# Mutating a minibinder against a DUF192 domain-containing protein

The binder covers an exposed strand of its target, a DUF192 domain-containing protein, along with neighbouring loops that display aromatic side chains and lysines.

Target sequence: MQLHLLFLLATGLYISGCNQSANNNQTTSTTTPTTPSTEEQSVETANGSAFKKEGSLAFVSKSGADTLRKIDIQLAQTDKQREDGLMYRKSMSDDQGMLFIFPDMEERSFWMKNTYISLDIIYIDDKMEIVSIQKYATPLSEQSLPSFKKAQYVLEVTGGFADKYHIAYGDKIAYTKL

Starting 64-residue minibinder: LSEDYEVRVFESMEEAKRFLEAEFGEPLEPQEVEIEGRRYYFVFYRAKDGSRRELFIFRIKGED

Backbone model:
């Protein structure tokens, strides 16, 4: 029942973020101004920023025994930072990612609006476990990419990352802030 | 995946795509998502009478 709230989008299912879904139930897509109509400052403000290392993140195998990969992360912790995300970024290495931190455990929905690089979008719960992965998200697509499970963190990395480093459901993350 | 989601099972992606075009009348491209270790695909399509998009989820038999 609660998971059907996806159609709904009436709840915090789609906490904002650069990849907030337009929700197919009448995307009142409120926080994601589509754009073109308005003031160009929405294009210029932090959207062209280079990657800024604000922490480190390690992927740990499901058993806890092995570190699978370690990357640098930039953080998205405010509504604005999460909404901006990786929009307009023209490149990112597979040593880098953006960790979105939400205040609660809810189903999330992201999209690739204004996002030029393909991403893997990894949804993570409050126990630091990966619960679902949207793989090879298509640049510029405004299609919703739901988590289908409750998540408190979302990690965006380059498209193909999960396959390359064998990151899967049940693996965990550990991160530190600078 | 929660039991609240209706998931259709197809024998192949070709069968699935034929179904999507026939049922929803547009060339929808399915998005792949891994949930709880299993591979699923989904599209959003426009509801028959509404301005809302609805979710259709499926998987391909034998891919997991």
């Amino acid at each position: 029942m609660q998971l059907h709230l996806l159609f709904l989008l009436a709840t915090g299912l789609y906490i904002s973020g650069c990849n907030q879904s337009a929700n197919n139930n009448q995307t009142t897509s409120t926080t994601t101004p589509t754009t073109p109509s308005t003031e160009e400052q929405s294009v210029e403000t932090a959207n062209g920023s280079a990657f800024k290392k604000e922490g480190s993140l390690a992927f740990v195998s499901k058993s806890g025994a092995d570190t699978l990969r370690k990357i640098d992360i930039q953080l998205a912790q405010t509504d604005k930072q999460r909404e901006d995300g990786l929009m307009y970024r023209k490149s990112m290495s597979d040593d880098q990612g953006m960790l979105f931190i939400f205040p609660d455990m809810e189903e999330r929905s992201f999209w690739m609006k204004n996002t030029y690089i393909s991403l893997d979008i990894i949804y993570i719960d409050d126990k630091m476990e990966i619960v679902s992965i949207q793989k090879y998200a298509t640049p510029l697509s405004e299609q919703s990419l739901p988590s289908f499970k409750k998540a408190q963190y979302v990690l965006e990395v380059t498209g193909g990352f999960a396959d390359k480093y064998h990151i899967a459901y049940g693996d965990k993350i550990a991160y530190t802030k600078l | 995946l929660s039991e609240d989601y209706e998931v259709r099972v197809f024998e192949s992606m070709e069968e699935a795509k034929r179904f999507l075009e026939a049922e929803f009348g547009e060339p929808l491209e399915p998005q792949e998502v891994e949930i709880e270790g299993r591979r699923y695909y989904f599209v959003f399509y426009r509801a028959k009478d509404g301005s809302r998009r609805e979710l259709f989820i499926f998987r391909i038999k034998g891919e997991d």

All structures and outcomes here are computed rather than measured, so real binding may differ. Each variant is built on the best design so far, called the baseline, and only improvements are carried forward.

## Leucine in place of Gly37

Problem: Binder Gly37, in a loop, only grazes target Tyr169. What happens to binding in the leucine variant?

Solution: It is predicted to go down. No reliable binding pose emerges; the loop may need glycine's flexibility or lack room for leucine.

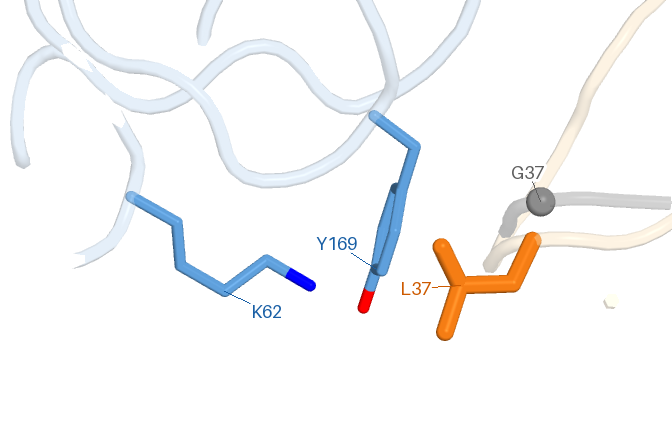
Leucine (orange) in place of Gly37 (gray), with target Lys62 and Tyr169 (blue). These views use one predicted model apiece and draw its polar contacts as dashes; the discussion ignores those that don't recur across predictions.

## Asparagine in place of both Val33 and Ile57

Problem: Binder Val33, on strand 2, rests against target Gln134 and Phe148, while binder Ile57, on strand 4, brushes the latter. Do two asparagines make this a weaker binder?

Solution: Yes, it is predicted to be far weaker. Its placement becomes uncertain. Polar amides probably suit the aromatic surface poorly, though neither mutation can be blamed alone.

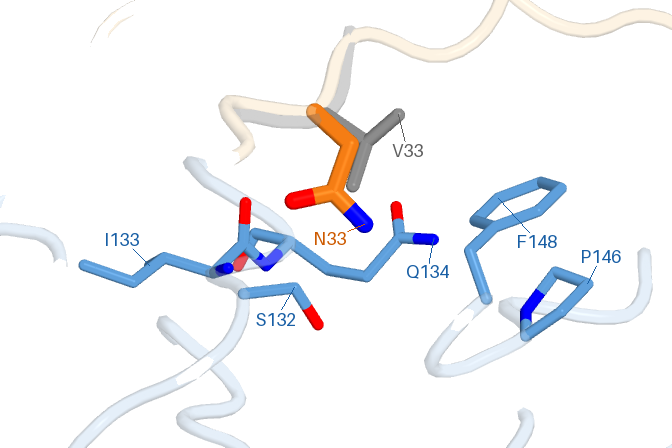
Asparagine in place of Val33, overlaid on the earlier pose, with target Gln134 and Phe148.

## Isoleucine in place of Phe44, asparagine in place of Arg53

Problem: Binder Phe44, on strand 3, covers target Gln143, Ser144 and Pro146; binder Arg53, on strand 4, has no lasting contact. Which binds more tightly, variant or baseline?

Solution: The baseline is expected to. The variant finds no dependable pose, perhaps because isoleucine cannot mimic a ring lying against proline, although losing arginine could also matter.

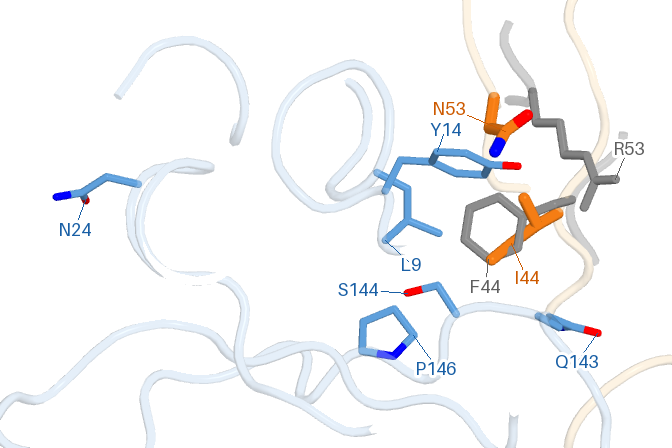
Isoleucine in place of Phe44 and asparagine in place of Arg53, with target Gln143, Ser144 and Pro146.

## Arginine in place of Glu32

Problem: Binder Glu32, on strand 2, lightly touches target Gln134 and Lys135. Would binding be better or worse with arginine?

Solution: Worse, the prediction suggests. The pose is unresolved, but a positive charge may be unwelcome near target Lys135.

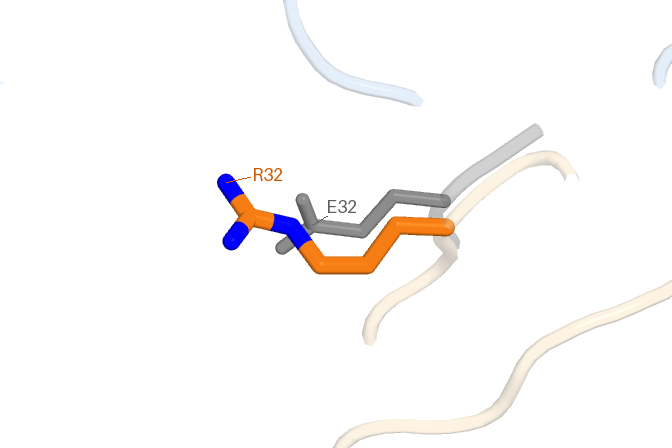
Arginine in place of Glu32, with no target residue near enough to draw.

## Alanine in place of Val33

Problem: Binder Val33 lies against target Gln134 and Phe148. What happens to binding in the alanine variant?

Solution: It is predicted to stay put, so valine remains. Alanine reaches only target Gln134. Bulk seems dispensable here, suggesting that the asparagine pair suffered from polarity or from the mutation at position 57.

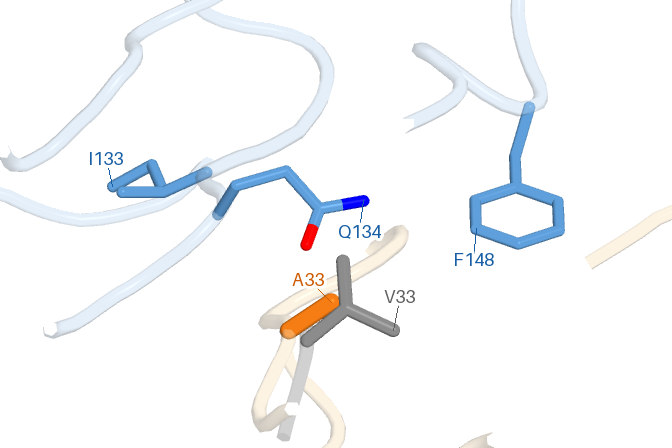
Alanine in place of Val33, with target Ile133, Gln134 and Phe148.

## Tyrosine in place of Gln31

Problem: Binder Gln31, on strand 2, touches target Leu145 and hydrogen-bonds to target Gln134 and the Lys135 backbone. Does tyrosine weaken binding?

Solution: Yes, predicted binding is weaker. No clear pose forms; a rigid ring probably cannot reproduce the slender amide's hydrogen bonds.

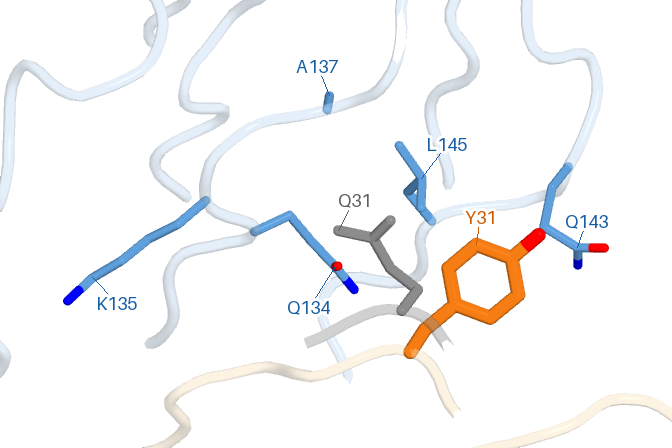
Tyrosine in place of Gln31, with target Gln134, Lys135 and Leu145.

## Valine in place of Leu55

Problem: Binder Leu55, on strand 4, leans on target Phe148. Which binds more tightly, the valine variant or the baseline?

Solution: The variant is predicted to, and becomes the baseline. Valine keeps that contact as the binder shifts. Binder Ser2 and Glu36 gain backbone hydrogen bonds with target Phe148 and Val131, respectively, and binder Ile35 meets target Ser132. These gains may outweigh binder Gln31 losing its contacts.

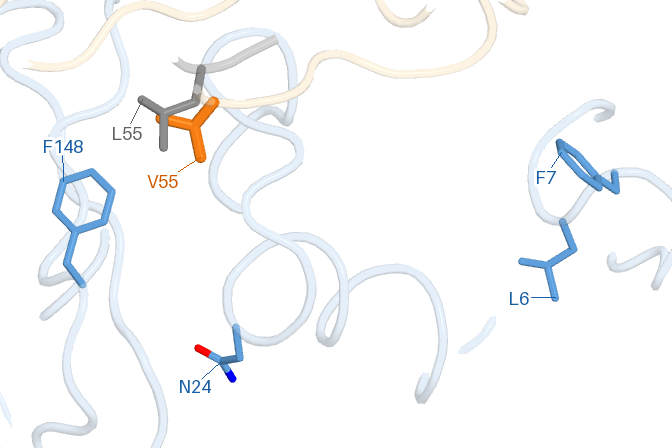
Valine in place of Leu55, with target Phe7 and Phe148.

## Arginine in place of Glu34, methionine in place of Glu36

Problem: Binder Glu34, on strand 2, and Glu36, in the following loop, form salt bridges with target Lys135 and Lys149 and backbone hydrogen bonds with target Ile133 and Val131. Would binding be better or worse after both mutations?

Solution: Worse, as modelled. The backbone bonds survive a shift in pose, and methionine lies against target Val131, Lys149 and Tyr169. The likely cost is electrostatic: both salt bridges vanish, and arginine sits near the positive target Lys135.

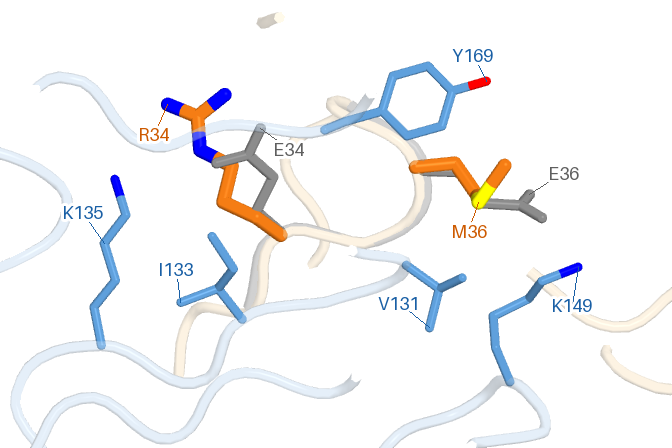
Arginine in place of Glu34 and methionine in place of Glu36, with target Lys135 and Lys149 and the old binder overlaid on the new pose.

## Threonine in place of Ile35, tyrosine in place of Phe42

Problem: Binder Ile35, on strand 2, touches target Ser132, Phe148 and Lys149; binder Phe42, on strand 3, covers target Gln134, Pro146 and Phe148. What happens to binding in this variant?

Solution: It is predicted to go up, and both mutations are kept. In a shifted pose, threonine hydrogen-bonds to the target Val131 backbone, which binder Glu36 releases. Tyrosine bonds to target Gln134 while still covering Pro146 and Phe148. Either new hydroxyl could explain the gain.

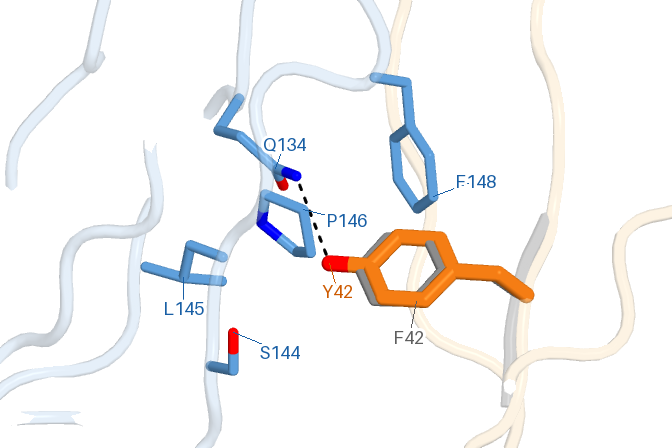
Tyrosine in place of Phe42, with target Gln134, Pro146 and Phe148 and the old binder overlaid on the new pose.

## Alanine in place of Glu54

Problem: Binder Glu54, on strand 4, skims target Leu6 and Leu8. Does alanine make this a weaker binder?

Solution: No, predicted binding is essentially unchanged. Alanine merely brushes target Leu5 and Leu6, so the position looks peripheral.

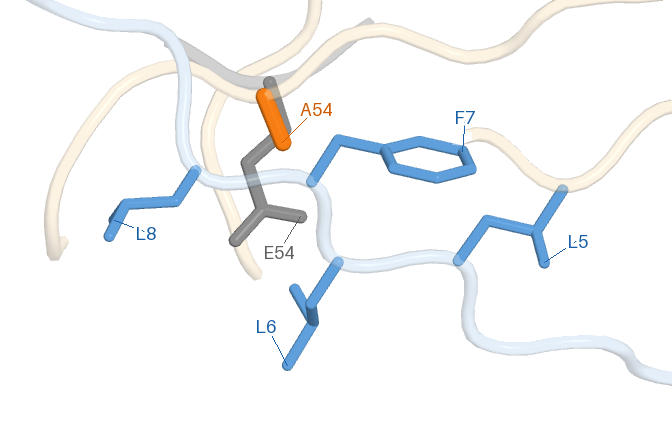
Alanine in place of Glu54, with target Leu5, Leu6 and Leu8.

## Tryptophan in place of Tyr5, isoleucine in place of Glu36

Problem: Binder Tyr5, in a loop, hydrogen-bonds to target Glu107 and touches Phe148; binder Glu36 pairs with target Lys149 and touches Tyr169. Which binds more tightly, variant or baseline?

Solution: The baseline, by a large predicted margin. Tryptophan still meets target Phe148, but the hydrogen bond and salt bridge disappear. The binder shifts, breaking its Ser2 hydrogen bonds, and new contacts from its Gln31 and Glu34 apparently cannot compensate. Either mutation could be responsible.

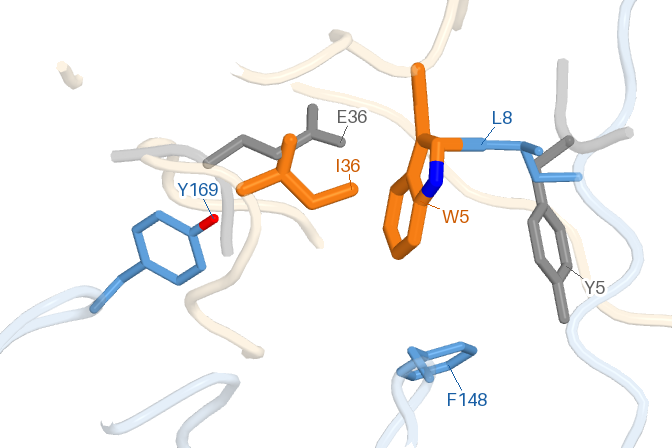
Tryptophan in place of Tyr5 and isoleucine in place of Glu36, with target Phe148 and Tyr169 and the old binder overlaid on the new pose.

## Arginine in place of Glu34

Problem: Binder Glu34 pairs with the target Ile133 backbone and the charge of target Lys135. Would binding be better or worse with arginine alone?

Solution: Far worse, by prediction. No trustworthy pose remains, probably because attraction to the lysine becomes repulsion. This fits the earlier decline when methionine accompanied this mutation on another baseline.

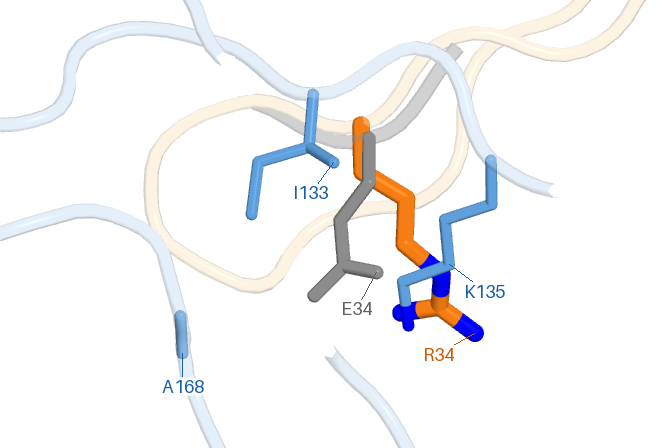
Arginine in place of Glu34, overlaid on the earlier pose, with target Ile133, Lys135 and Ala168.

## Phenylalanine in place of Glu54, methionine in place of Ile57

Problem: Binder Glu54 grazes target Leu6 and Leu8, and binder Ile57 now rests on target Phe148. What happens to binding in this variant?

Solution: It is expected to stay put, so neither mutation is kept. Phenylalanine reaches target His4, and methionine maintains the contact with target Phe148, plausibly an even hydrophobic exchange.

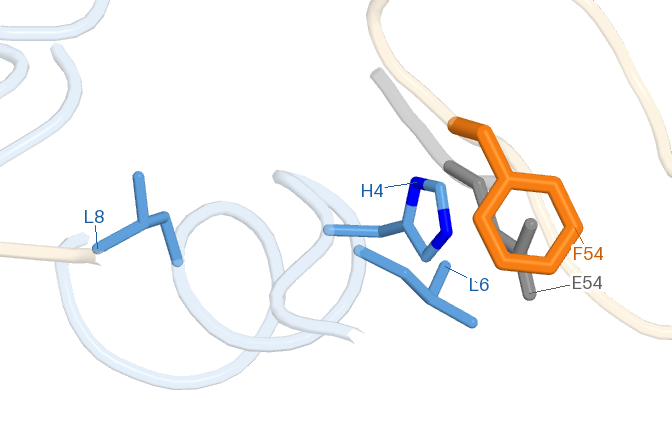
Phenylalanine in place of Glu54, with target His4, Leu6 and Leu8.

## Histidine in place of Tyr42, leucine in place of Ile57

Problem: Binder Tyr42 bonds to target Gln134 and covers Pro146 and Phe148; binder Ile57 also touches that phenylalanine. Do these mutations weaken binding?

Solution: No, predicted binding is stronger, and both are kept. Histidine retains the bond and contacts target Leu145, and both new residues meet target Phe148. As the pose shifts, binder Gln31 regains its original contacts while binder Ser2 loses its hydrogen bonds. The smaller ring may permit this fit, though leucine could contribute.

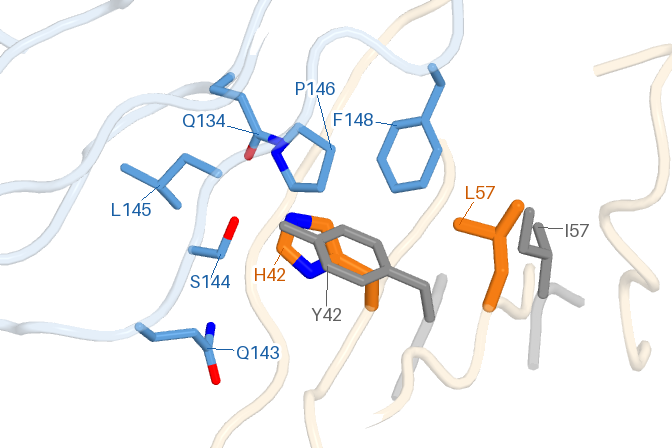
Histidine in place of Tyr42 and leucine in place of Ile57, with target Gln134, Leu145 and Phe148.

## Leucine in place of Val55

Problem: Binder Val55 sits against target Phe148. Which binds more tightly, the leucine variant or the baseline?

Solution: The variant is predicted to, so leucine is kept. It touches the same ring, and the contacts do not explain the gain. Since valine was favored earlier, the preferred size probably depends on the surrounding residues.

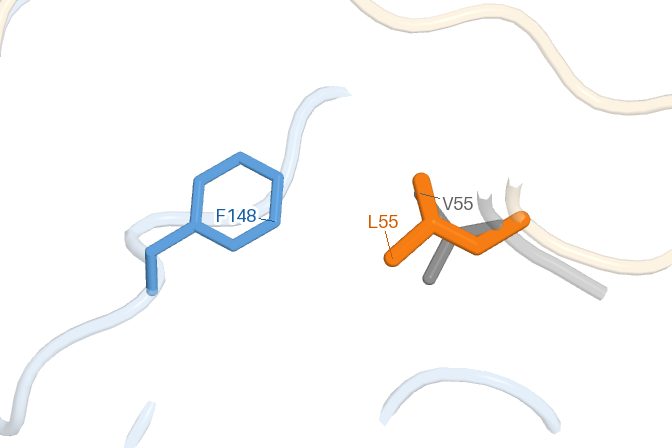
Leucine in place of Val55, with target Phe148.

## Aspartate in place of Glu3

Problem: Binder Glu3, in a loop, makes no persistent target contact. Would binding be better or worse with aspartate?

Solution: Neither; it is expected to be similar, and glutamate stays. Aspartate keeps the charge and is equally unengaged, which probably explains the indifference.

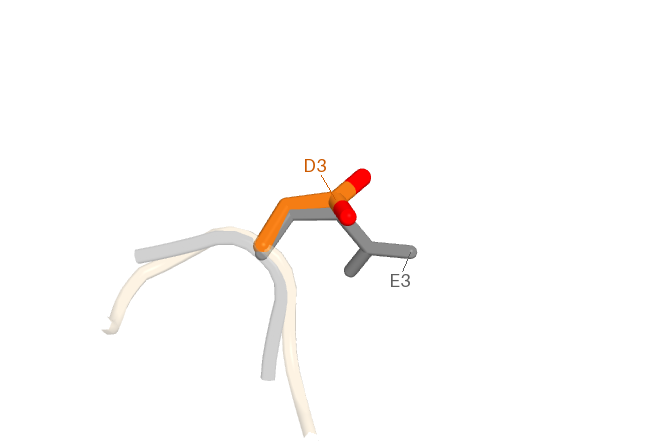
Aspartate in place of Glu3, with no target residue near enough to draw.

## What this target wants from a binder

The best design overall: LSEDYEVRVFESMEEAKRFLEAEFGEPLEPQEVETEGRRYYHVFYRAKDGSRRELFLFRIKGED

It carries threonine in place of Ile35, histidine in place of Phe42 and leucine in place of Ile57. Its interface is confidently modelled, and its predicted binding is far better than the starting design's.

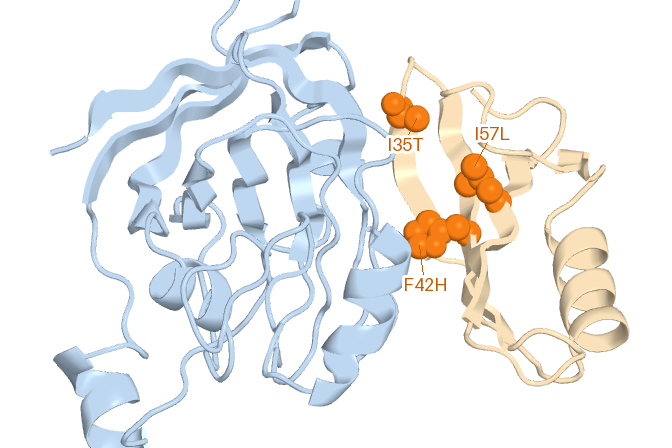
The final complex, with the target pale blue, the binder pale orange and side chains differing from the start as orange spheres.

The predictions favor a binder strand that pairs with the target backbone at Ile133 and Lys135, with binder Glu34 and Glu36 facing target Lys135 and Lys149. Around target Phe148 they favor nonpolar side chains at binder positions 33, 55 and 57, sized to suit their neighbours, and a ring at binder position 44 appears to suit target Pro146. Hydrogen bonds complete the modelled fit: binder Gln31 and His42 to target Gln134, binder Thr35 to the target Val131 backbone, and binder Tyr5 to target Glu107.

On the binder, the predictions disfavor arginine at 32 and especially 34, tyrosine at 31 and leucine at 37. Paired mutations also caution, less specifically, against asparagines at 33 and 57 and against giving up Tyr5, Glu36 or Phe44.